User: The surface this binder covers on its target, a thioesterase domain-containing protein from Arhodomonas, combines the face of a helix near the start of the chain with a neighbouring strand and loop. Small and greasy side chains sit there among polar and acidic ones. The sequences are:

Target: MLTASALQARFNNLIPLSRAMEVLVTRLDEAGLELTAPLYANHNHTGTGFVGSLYSLACLAGWGWLYALTRGAGIEPQLVLADGQIHYHRPCDDELHAVLDVPADLADTVMATLGRRRRARAELTVYLPGAERPAATFSGRFVALP

Starting binder, 88 residues: DDDDDDDEDNEEFRAELEEAVEKIEGLPVKEAIKAFADFLGSKSSDELQDYKNQAEVLLFIADSSEDGEETAFRMLIRLARIIARRYR

Here is the predicted structure of the unmutated complex.
Amino acid sequence: MLTASALQARFNNLIPLSRAMEVLVTRLDEAGLELTAPLYANHNHTGTGFVGSLYSLACLAGWGWLYALTRGAGIEPQLVLADGQIHYHRPCDDELHAVLDVPADLADTVMATLGRRRRARAELTVYLPGAERPAATFSGRFVALP
Amino acid sequence: DDDDDDDEDNEEFRAELEEAVEKIEGLPVKEAIKAFADFLGSKSSDELQDYKNQAEVLLFIADSSEDGEETAFRMLIRLARIIARRYR
């Protein structure tokens, strides 16, 4: 698995929108990934978190974890988001956070499937916390194509 | 009680971190990034070494566009805040 700093470099070099959002990787391991982005670069017309930025940050979390897992193992599957859904619970009025925690066996399952040269599917849930309660919840179906 | 020992170590680091942040706020952006990375690199923790590497990534951002230095500096300060919260 890539380090957090290596994934940060990949975001900055490969995804120009992540630079505009000023995304930072704050945790990365086999159990998940955490990202942050500042409100001042990601606010809407009323000063709360722009819903498009919340969605994009969640997509970056799911894609970023799979990217770090597979590239860290020396393989380069094509990674796609096949389907994504977000529920917005309340306005985000502070820093944007995306928290991805994955099932303990998912990393091994994905890698074993790719080792058989088959497409691996990962259904990932990303939590976007607010000050006291979640601002949004994202669910996505990601596919890794060998 | 183990938390009390950690609090003492973190308190000392937080003071050093605050001083490092004050120092870099008066520097040109690339010098600020290098100075902050050197500060983190002086520590023995693997976690702080990954933060050092993350700060060094900001040098590439500084050169990536016309506004790159301003963006890199804002991200450097946010990284420092993340570290401060981690070691509060």
């Amino acid at each position: 698995m890539l380090t957090a700093s290596a994934l940060q470099a990949r975001f900055n070099n490969l995804i120009p929108l992540s630079r505009a959002m000023e995304v930072l990787v704050t945790r990365l391991d086999e159990a998940g990934l955490e990202l942050t982005a500042p409100l001042y670069a990601n606010h809407n017309h009323t000063g709360t978190g722009f819903v498009g930025s919340l969605y994009s940050l969640a997509c970056l979390a799911g894609w970023g974890w799979l990217y770090a897992l597979t590239r860290g193992a020396g393989i380069e599957p094509q990674l796609v988001l096949a389907d994504g859904q977000i529920h917005y619970h309340r306005p985000c009025d502070d820093e944007l956070h995306a928290v991805l925690d994955v099932p303990a066996d998912l990393a091994d399952t994905v890698m074993a499937t790719l080792g058989r040269r088959r497409r691996a599917r990962a259904e990932l849930t990303v939590y976007l916390p607010g000050a006291e309660r979640p601002a949004a919840t994202f669910s996505g179906r990601f596919v890794a194509l060998p | 009680d183990d938390d009390d020992d950690d609090d003492e170590d973190n308190e000392e680091f937080r003071a050093e971190l605050e001083e490092a942040v004050e120092k870099i706020e008066g520097l040109p952006v690339k010098e600020a990034i290098k100075a902050f990375a050197d500060f983190l690199g002086s520590k023995s923790s693997d976690e702080l070494q990954d933060y050092k590497n993350q700060a060094e990534v900001l040098l590439f951002i500084a050169d990536s566009s016309e506004d790159g230095e301003e963006t890199a500096f804002r991200m450097l300060i946010r990284l420092a805040r993340i570290i401060a919260r981690r070691y509060r």

How does the binder sit on that patch?

Advisor: Two binder helices do the work. On helix 3, D50 and Q54 hydrogen-bond to the target's S5 and Q8, while V57 and I61 lie over its A9 and N12. On helix 4, R74 and R78 form salt bridges with the target's E22 and E95, and M75 and I82 cover its L24. All of this is computed, structures and outcomes alike: nobody has made or tested any of these binders, and every effect on binding is a prediction.

User: Take the starting design as the reference. The first step pairs S64->D on helix 3 with L79->Q on helix 4. S64 has no steady target contact, and L79 only brushes the target's L24. What happens?

Advisor: The pair is expected to hurt, so the reference stays. D64 does gain a salt bridge with the target's R19, as opposite charges allow, but Q79 still only grazes L24 and binder Q54 loses its hydrogen bond to the target's Q8. The contacts don't show which substitution is responsible.

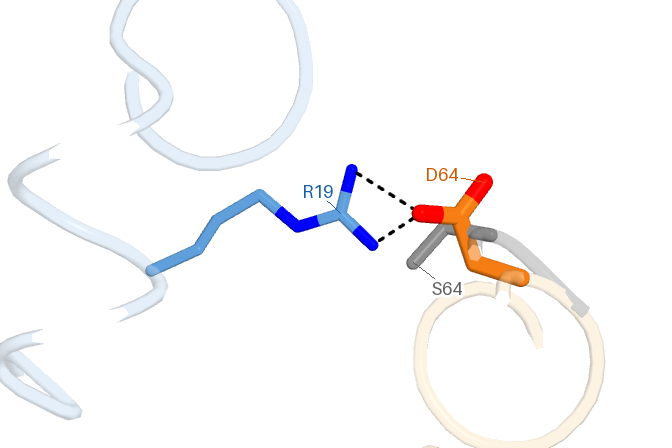
S64->D on the binder, with the old side chain in gray, the new one in orange and the target's R19 in blue. Each close-up shows one of several predicted models, with close polar atoms joined by dashes; the text goes by what most predictions agree on, which may be fewer bonds.

User: The next step is M75->W on helix 4. M75 lies against the target's E22 and L24. Does a large aromatic ring fit there?

Advisor: It is expected to hurt badly, and the reference is unchanged. The predicted placement of the binder is too uncertain for W75's contacts to be read. Tryptophan's bulk may be too much for a site that methionine fills, but that is only an inference.

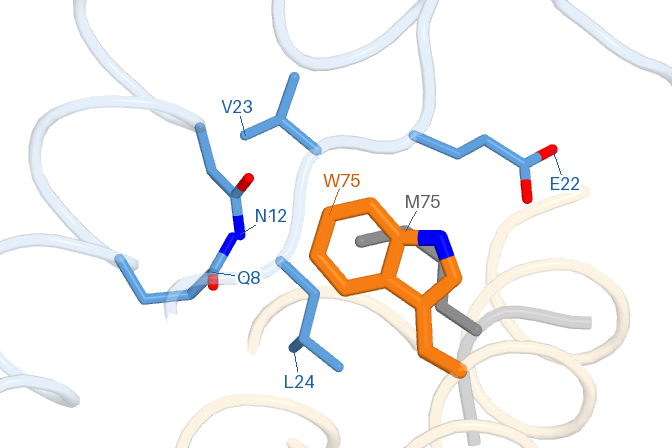
M75->W on the binder, near the target's Q8, N12, E22, V23 and L24.

User: Now V57->E on helix 3, a greasy side chain exchanged for an acidic one. V57 sits on the target's A9. What does the charge do?

Advisor: This substitution is expected to help, and the design carrying E57 becomes the reference. E57 still rests on A9, while binder F60 now meets the target's N12 and I61 meets R19. A charged side chain may suit this partly polar surface better than valine, although E57's own contact hardly changes.

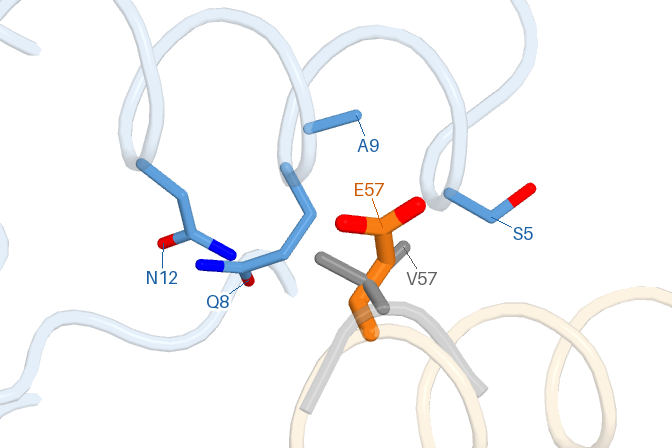
V57->E on the binder, beside the target's S5, Q8, A9 and N12.

User: From that reference, the step is R74->N on helix 4. R74 holds a salt bridge with the target's E22 and both hydrogen-bonds to and lies against Y40. Can asparagine stand in?

Advisor: Not according to the prediction: R74->N is expected to hurt, and the reference keeps R74. N74 still rests on Y40, but the salt bridge and the hydrogen bond are gone. The likely reason is that asparagine is shorter and has no positive charge to offer E22.

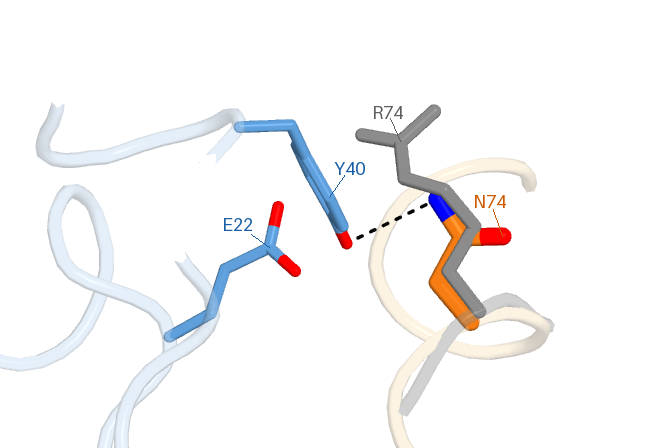
R74->N on the binder, facing the target's E22 and Y40.

User: Next come Y51->F on helix 3 and T71->Q on helix 4, together. Y51 grazes the target's T26, and T71 sits against E22. How do they fare?

Advisor: Together they are expected to help, and both go into the reference. F51 makes no steady contact. Q71 keeps its place against E22 and adds hydrogen bonds to E22 and to the backbone of the target's R19; binder R86 also gains one to the backbone of T26. Glutamine's longer, polar side chain plausibly contributes, but the two substitutions are not tested apart.

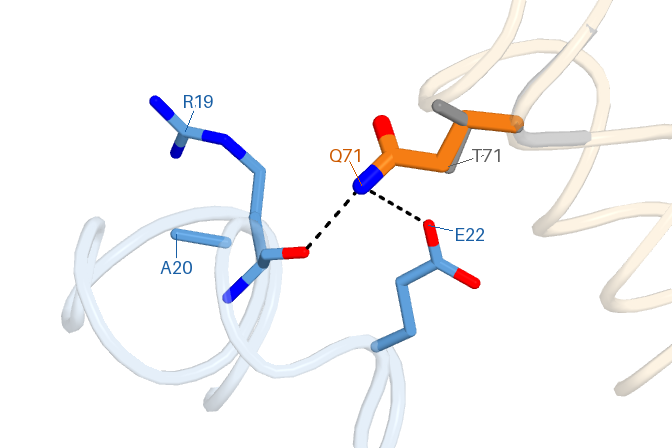
T71->Q on the binder, near the target's R19, A20 and E22.

User: Then there is K43->Y, in a binder loop where K43 has no steady target contact. Does anything change?

Advisor: Very little: the step is expected to leave binding about the same, and the reference stays. Y43 doesn't reach the target either. Binder Q54 picks up a hydrogen bond to the target's Q8, with no clear benefit. A side chain this far from the interface probably has little direct influence.

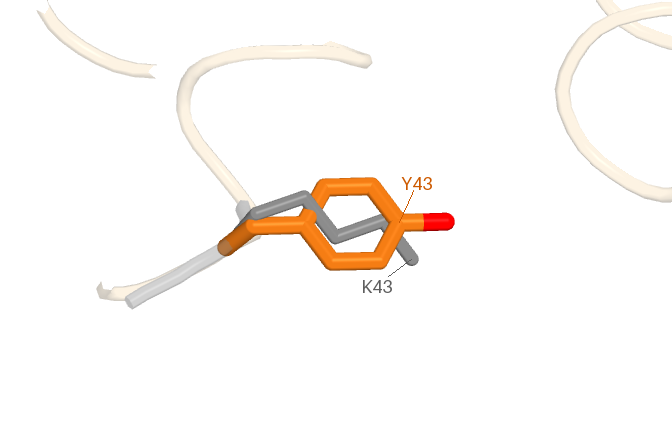
K43->Y in the binder loop, with no target residue close enough to be drawn.

User: Back on helix 3, the step joins N53->G and Q54->V. N53 skims the target's S5; Q54 lies against S5 and hydrogen-bonds to the backbone of V25. Is losing that polar reach costly?

Advisor: On balance, no. The pair is expected to help, and the reference now carries G53 and V54. The backbone of G53 hydrogen-bonds to S5, and V54 covers the target's A4 and Q8. F51 now touches T26, while E57 reaches Q8 and its backbone hydrogen-bonds to N12. D50 loses its hydrogen bonds to S5. Glycine's lack of a side chain may let the helix sit closer, though the two substitutions can't be credited separately.

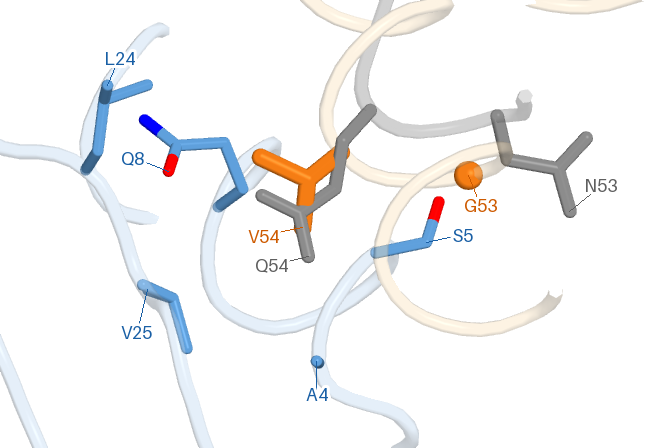
N53->G and Q54->V on the binder, beside the target's A4, S5, Q8, L24 and V25.

User: Helix 4 again: M75->Y with R78->H. M75 covers the target's E22 and L24. R78 hydrogen-bonds to T36 and to the backbones of E22 and T36, forms a salt bridge with E95, and lies along L24, A37 and P38. What follows?

Advisor: A large loss: the pair is expected to hurt badly, and the reference stands. Y75 touches the same two residues as M75. H78 keeps much of the surface contact and hydrogen-bonds to E95, but R78's other hydrogen bonds and its salt bridge disappear. Histidine is shorter and less reliably charged than arginine, which may be part of the cost; tyrosine's share is unknown.

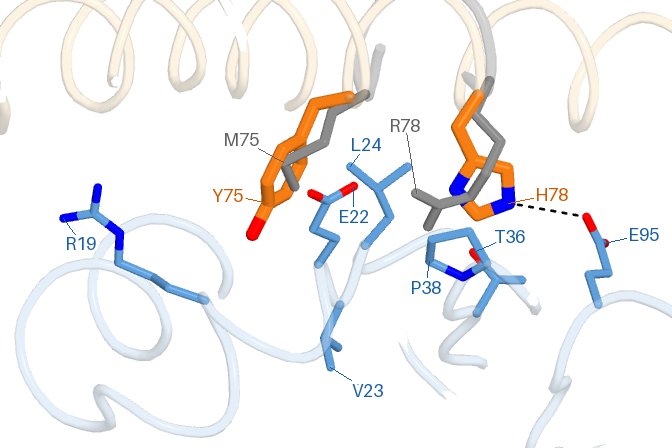
M75->Y and R78->H on the binder, among the target's R19, E22, V23, L24, T36, P38 and E95.

User: What about F60->Q on helix 3 with M75->W on helix 4? F60 rests on the target's N12 and N13, and M75 on E22 and L24.

Advisor: The reference is kept, because this combination is expected to hurt severely. Q60 merely skims N13. W75 lies against E22 and L24 and even hydrogen-bonds to E22, yet Q71 loses its contacts with R19 and E22, and the backbone of E57 lets go of N12. Tryptophan's size may disturb its neighbours, but the loss of F60's ring could matter as well.

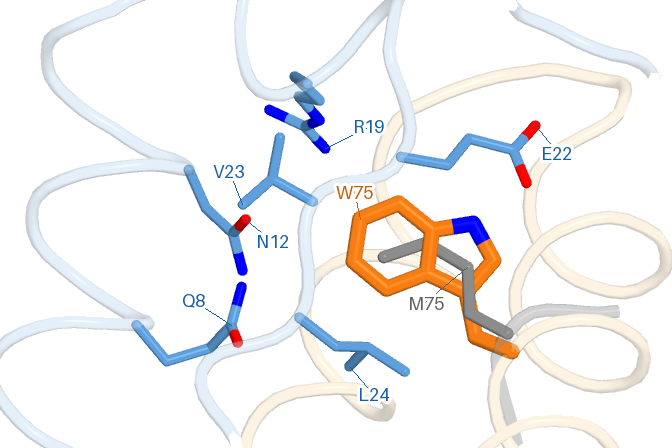
M75->W on the binder, near the target's Q8, N12, R19, E22, V23 and L24.

User: Now Q71->R alone on helix 4. Q71 hydrogen-bonds to the backbone of the target's R19 and sits against E22. Is a positive charge preferable?

Advisor: It is expected to make no real difference, so Q71 remains in the reference. R71 forms a salt bridge with E22 and lies against both E22 and R19, but the hydrogen bond to R19's backbone is gone. Attraction to E22 may be offset by crowding two positive charges together.

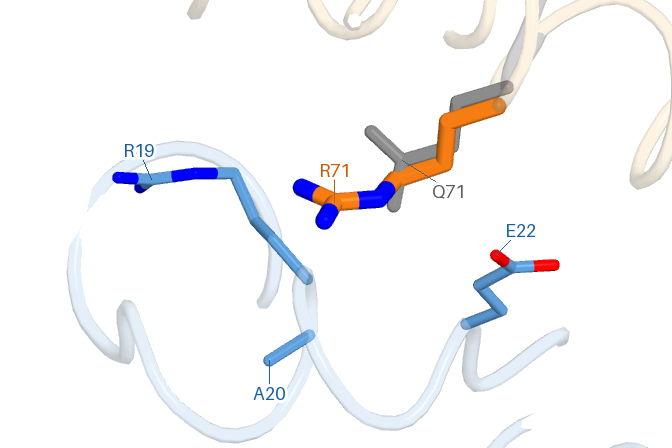
Q71->R on the binder, beside the target's R19, A20 and E22.

User: The following step combines E57->I on helix 3 with R85->M on helix 4. E57 touches the target's Q8 and A9, with its backbone hydrogen-bonded to N12; R85 forms a salt bridge with E95. Do greasy replacements pay?

Advisor: They are expected to hurt, and the reference is unchanged. I57 covers S5, Q8 and A9, but its backbone no longer bonds to N12, and F60 and I61 lose their contacts with N12, N13 and R19. M85 has no steady contact. Methionine can't replace arginine's charge opposite E95, though how much each substitution costs is unresolved.

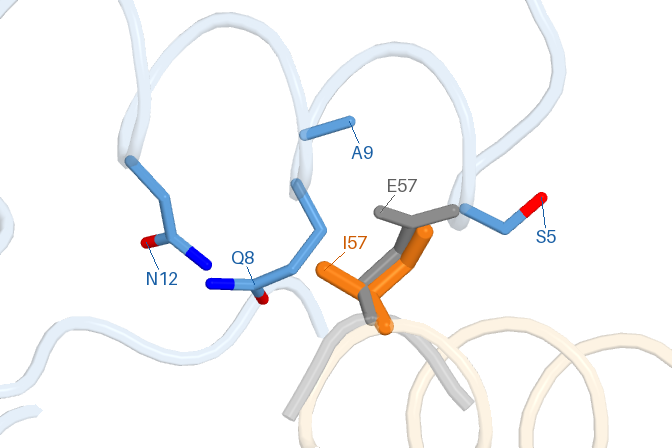
E57->I on the binder, near the target's S5, Q8, A9 and N12.

User: And Q71->H with R86->M, both on helix 4? Q71 has the contacts just described. R86 hydrogen-bonds to the target's T26, side chain and backbone, lies against it, and forms a salt bridge with E34.

Advisor: Binding is expected to suffer badly, so neither substitution is carried forward. H71 still touches and hydrogen-bonds to E22 but loses R19's backbone. M86 makes no steady contact at all. Losing the positive charge opposite E34 is a likely part of the cost, although the pair doesn't isolate it.

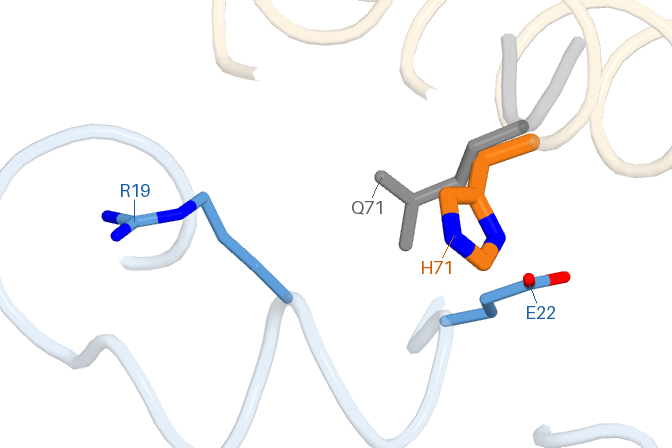
Q71->H on the binder, facing the target's R19 and E22.

User: Suppose position 86 becomes polar but uncharged: R86->Q, together with I82->Q. I82 covers the target's T26 and T36, and R86 holds T26 and E34 as before.

Advisor: That step is expected to hurt, and the reference keeps I82 and R86. Q82 still rests on T26 but leaves T36, and Q86 just grazes T26. Glutamine can form hydrogen bonds but carries no charge for E34, which may explain some of the loss.

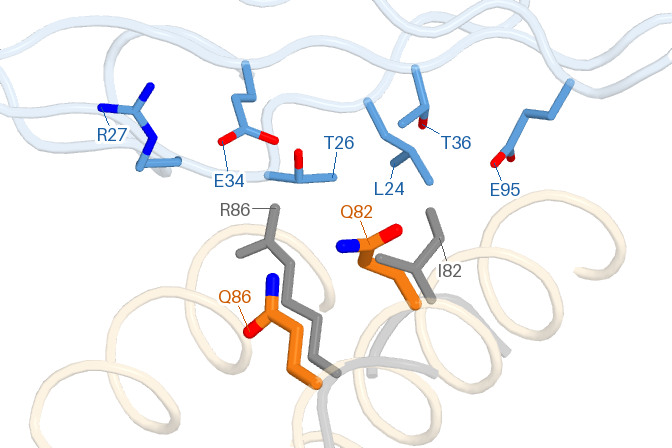
I82->Q and R86->Q on the binder, among the target's L24, T26, R27, E34, T36 and E95.

User: On helix 3, consider G53->R with F60->L. The backbone of G53 hydrogen-bonds to the target's S5, and F60 rests on N12 and N13.

Advisor: The prediction is strongly unfavourable: the pair is expected to hurt badly, and the reference stays put. R53 only brushes S5, and L60 only brushes N13. The backbone of E57 also loses N12, and I61 loses R19. Arginine's bulk at 53 may hold the helix away from S5, while leucine lacks phenylalanine's broad ring; either could contribute.

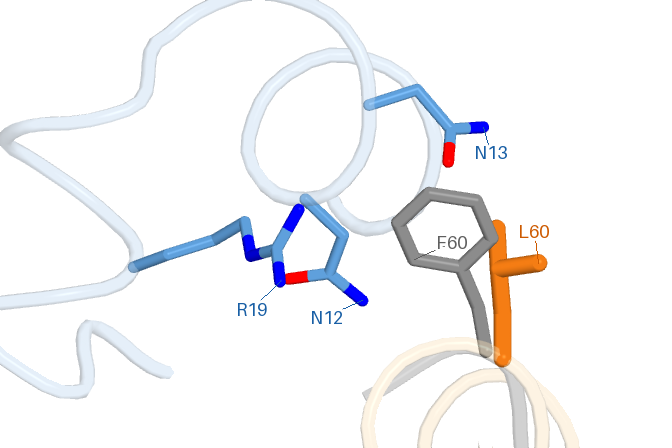
F60->L on the binder, beside the target's N12, N13 and R19.

User: Next, M75->K alone, a long charged side chain where M75 meets the target's E22 and L24. Could it pair with E22?

Advisor: Any such pairing can't be confirmed, because the predicted placement is again too uncertain to read contacts. The substitution is expected to hurt badly, and M75 stays in the reference. A charge beside greasy L24 may be unfavourable, even with E22 nearby.

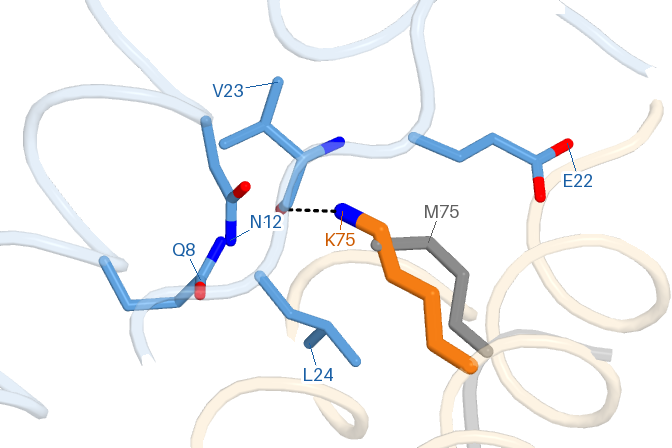
M75->K on the binder, near the target's Q8, N12, E22, V23 and L24.

User: Then I82->F and R86->F, two aromatic rings on helix 4. I82 covers the target's T26 and T36; R86 bonds to T26 and E34.

Advisor: The two rings are expected to hurt badly, leaving the reference as it was. F82 keeps T26 but not T36, and F86 finds no steady contact. Phenylalanine can't supply the charge that R86 offers E34, a probable part of the loss; the effect of F82 is not separable.

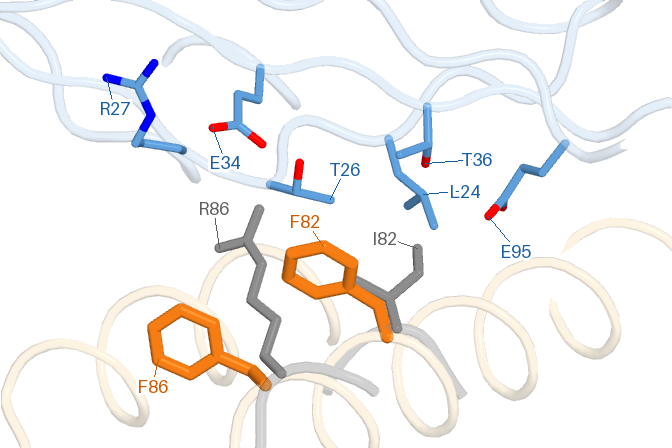
I82->F and R86->F on the binder, among the target's L24, T26, R27, E34, T36 and E95.

User: So which design is the overall best?

Advisor: It is the reference set by N53->G and Q54->V, which also carries V57->E, Y51->F and T71->Q. It is expected to bind far better than the starting design.

Best design: DDDDDDDEDNEEFRAELEEAVEKIEGLPVKEAIKAFADFLGSKSSDELQDFKGVAEELLFIADSSEDGEEQAFRMLIRLARIIARRYR

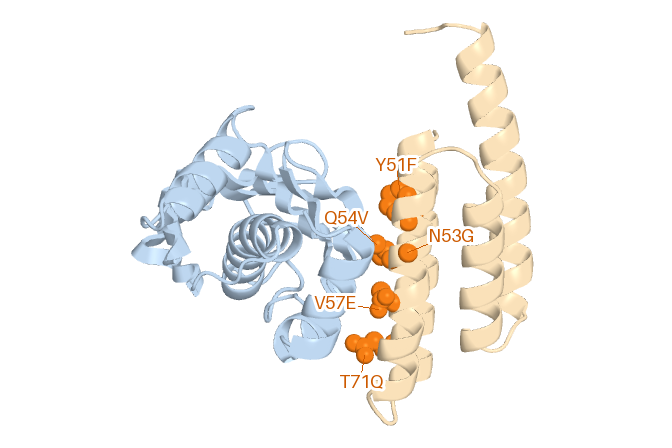
The whole complex, with the target in pale blue, the binder in pale orange and the side chains that differ from the start as orange spheres.

User: What, then, does this target want from a binder?

Advisor: The predictions favor two helices with different jobs. Helix 4 supplies positive charge to the target's acidic residues: R74 to E22, R78 and R85 to E95, R86 to E34. Only R74 is tested alone; the others are changed alongside a second residue, so their individual weight is less certain. Still, methionine, glutamine and phenylalanine at 86 all go with losses.

Between those arginines, position 75 favors methionine against the target's E22 and L24. Tryptophan and lysine each do badly there alone, and tyrosine does badly in a pair, so large rings and added charge are best avoided. At 82, isoleucine over T26 and T36 looks preferable to glutamine or phenylalanine, with the doubt that R86 changes each time. Position 71 is more tolerant: glutamine and arginine are predicted to do about equally well beside E22.

Helix 3 needs a close, mixed fit. Glutamate at 57 is favored over valine, and isoleucine there does worse in a pair. Glycine at 53 and valine at 54 work together against S5, A4 and Q8, and a bulky side chain at 53 looks risky. Phenylalanine at 60 appears to suit N12 and N13 better than glutamine or leucine, though neither is tried alone. Above all, a new contact is not enough by itself: D64's salt bridge with R19 and W75's hydrogen bond to E22 both appear in designs expected to bind worse.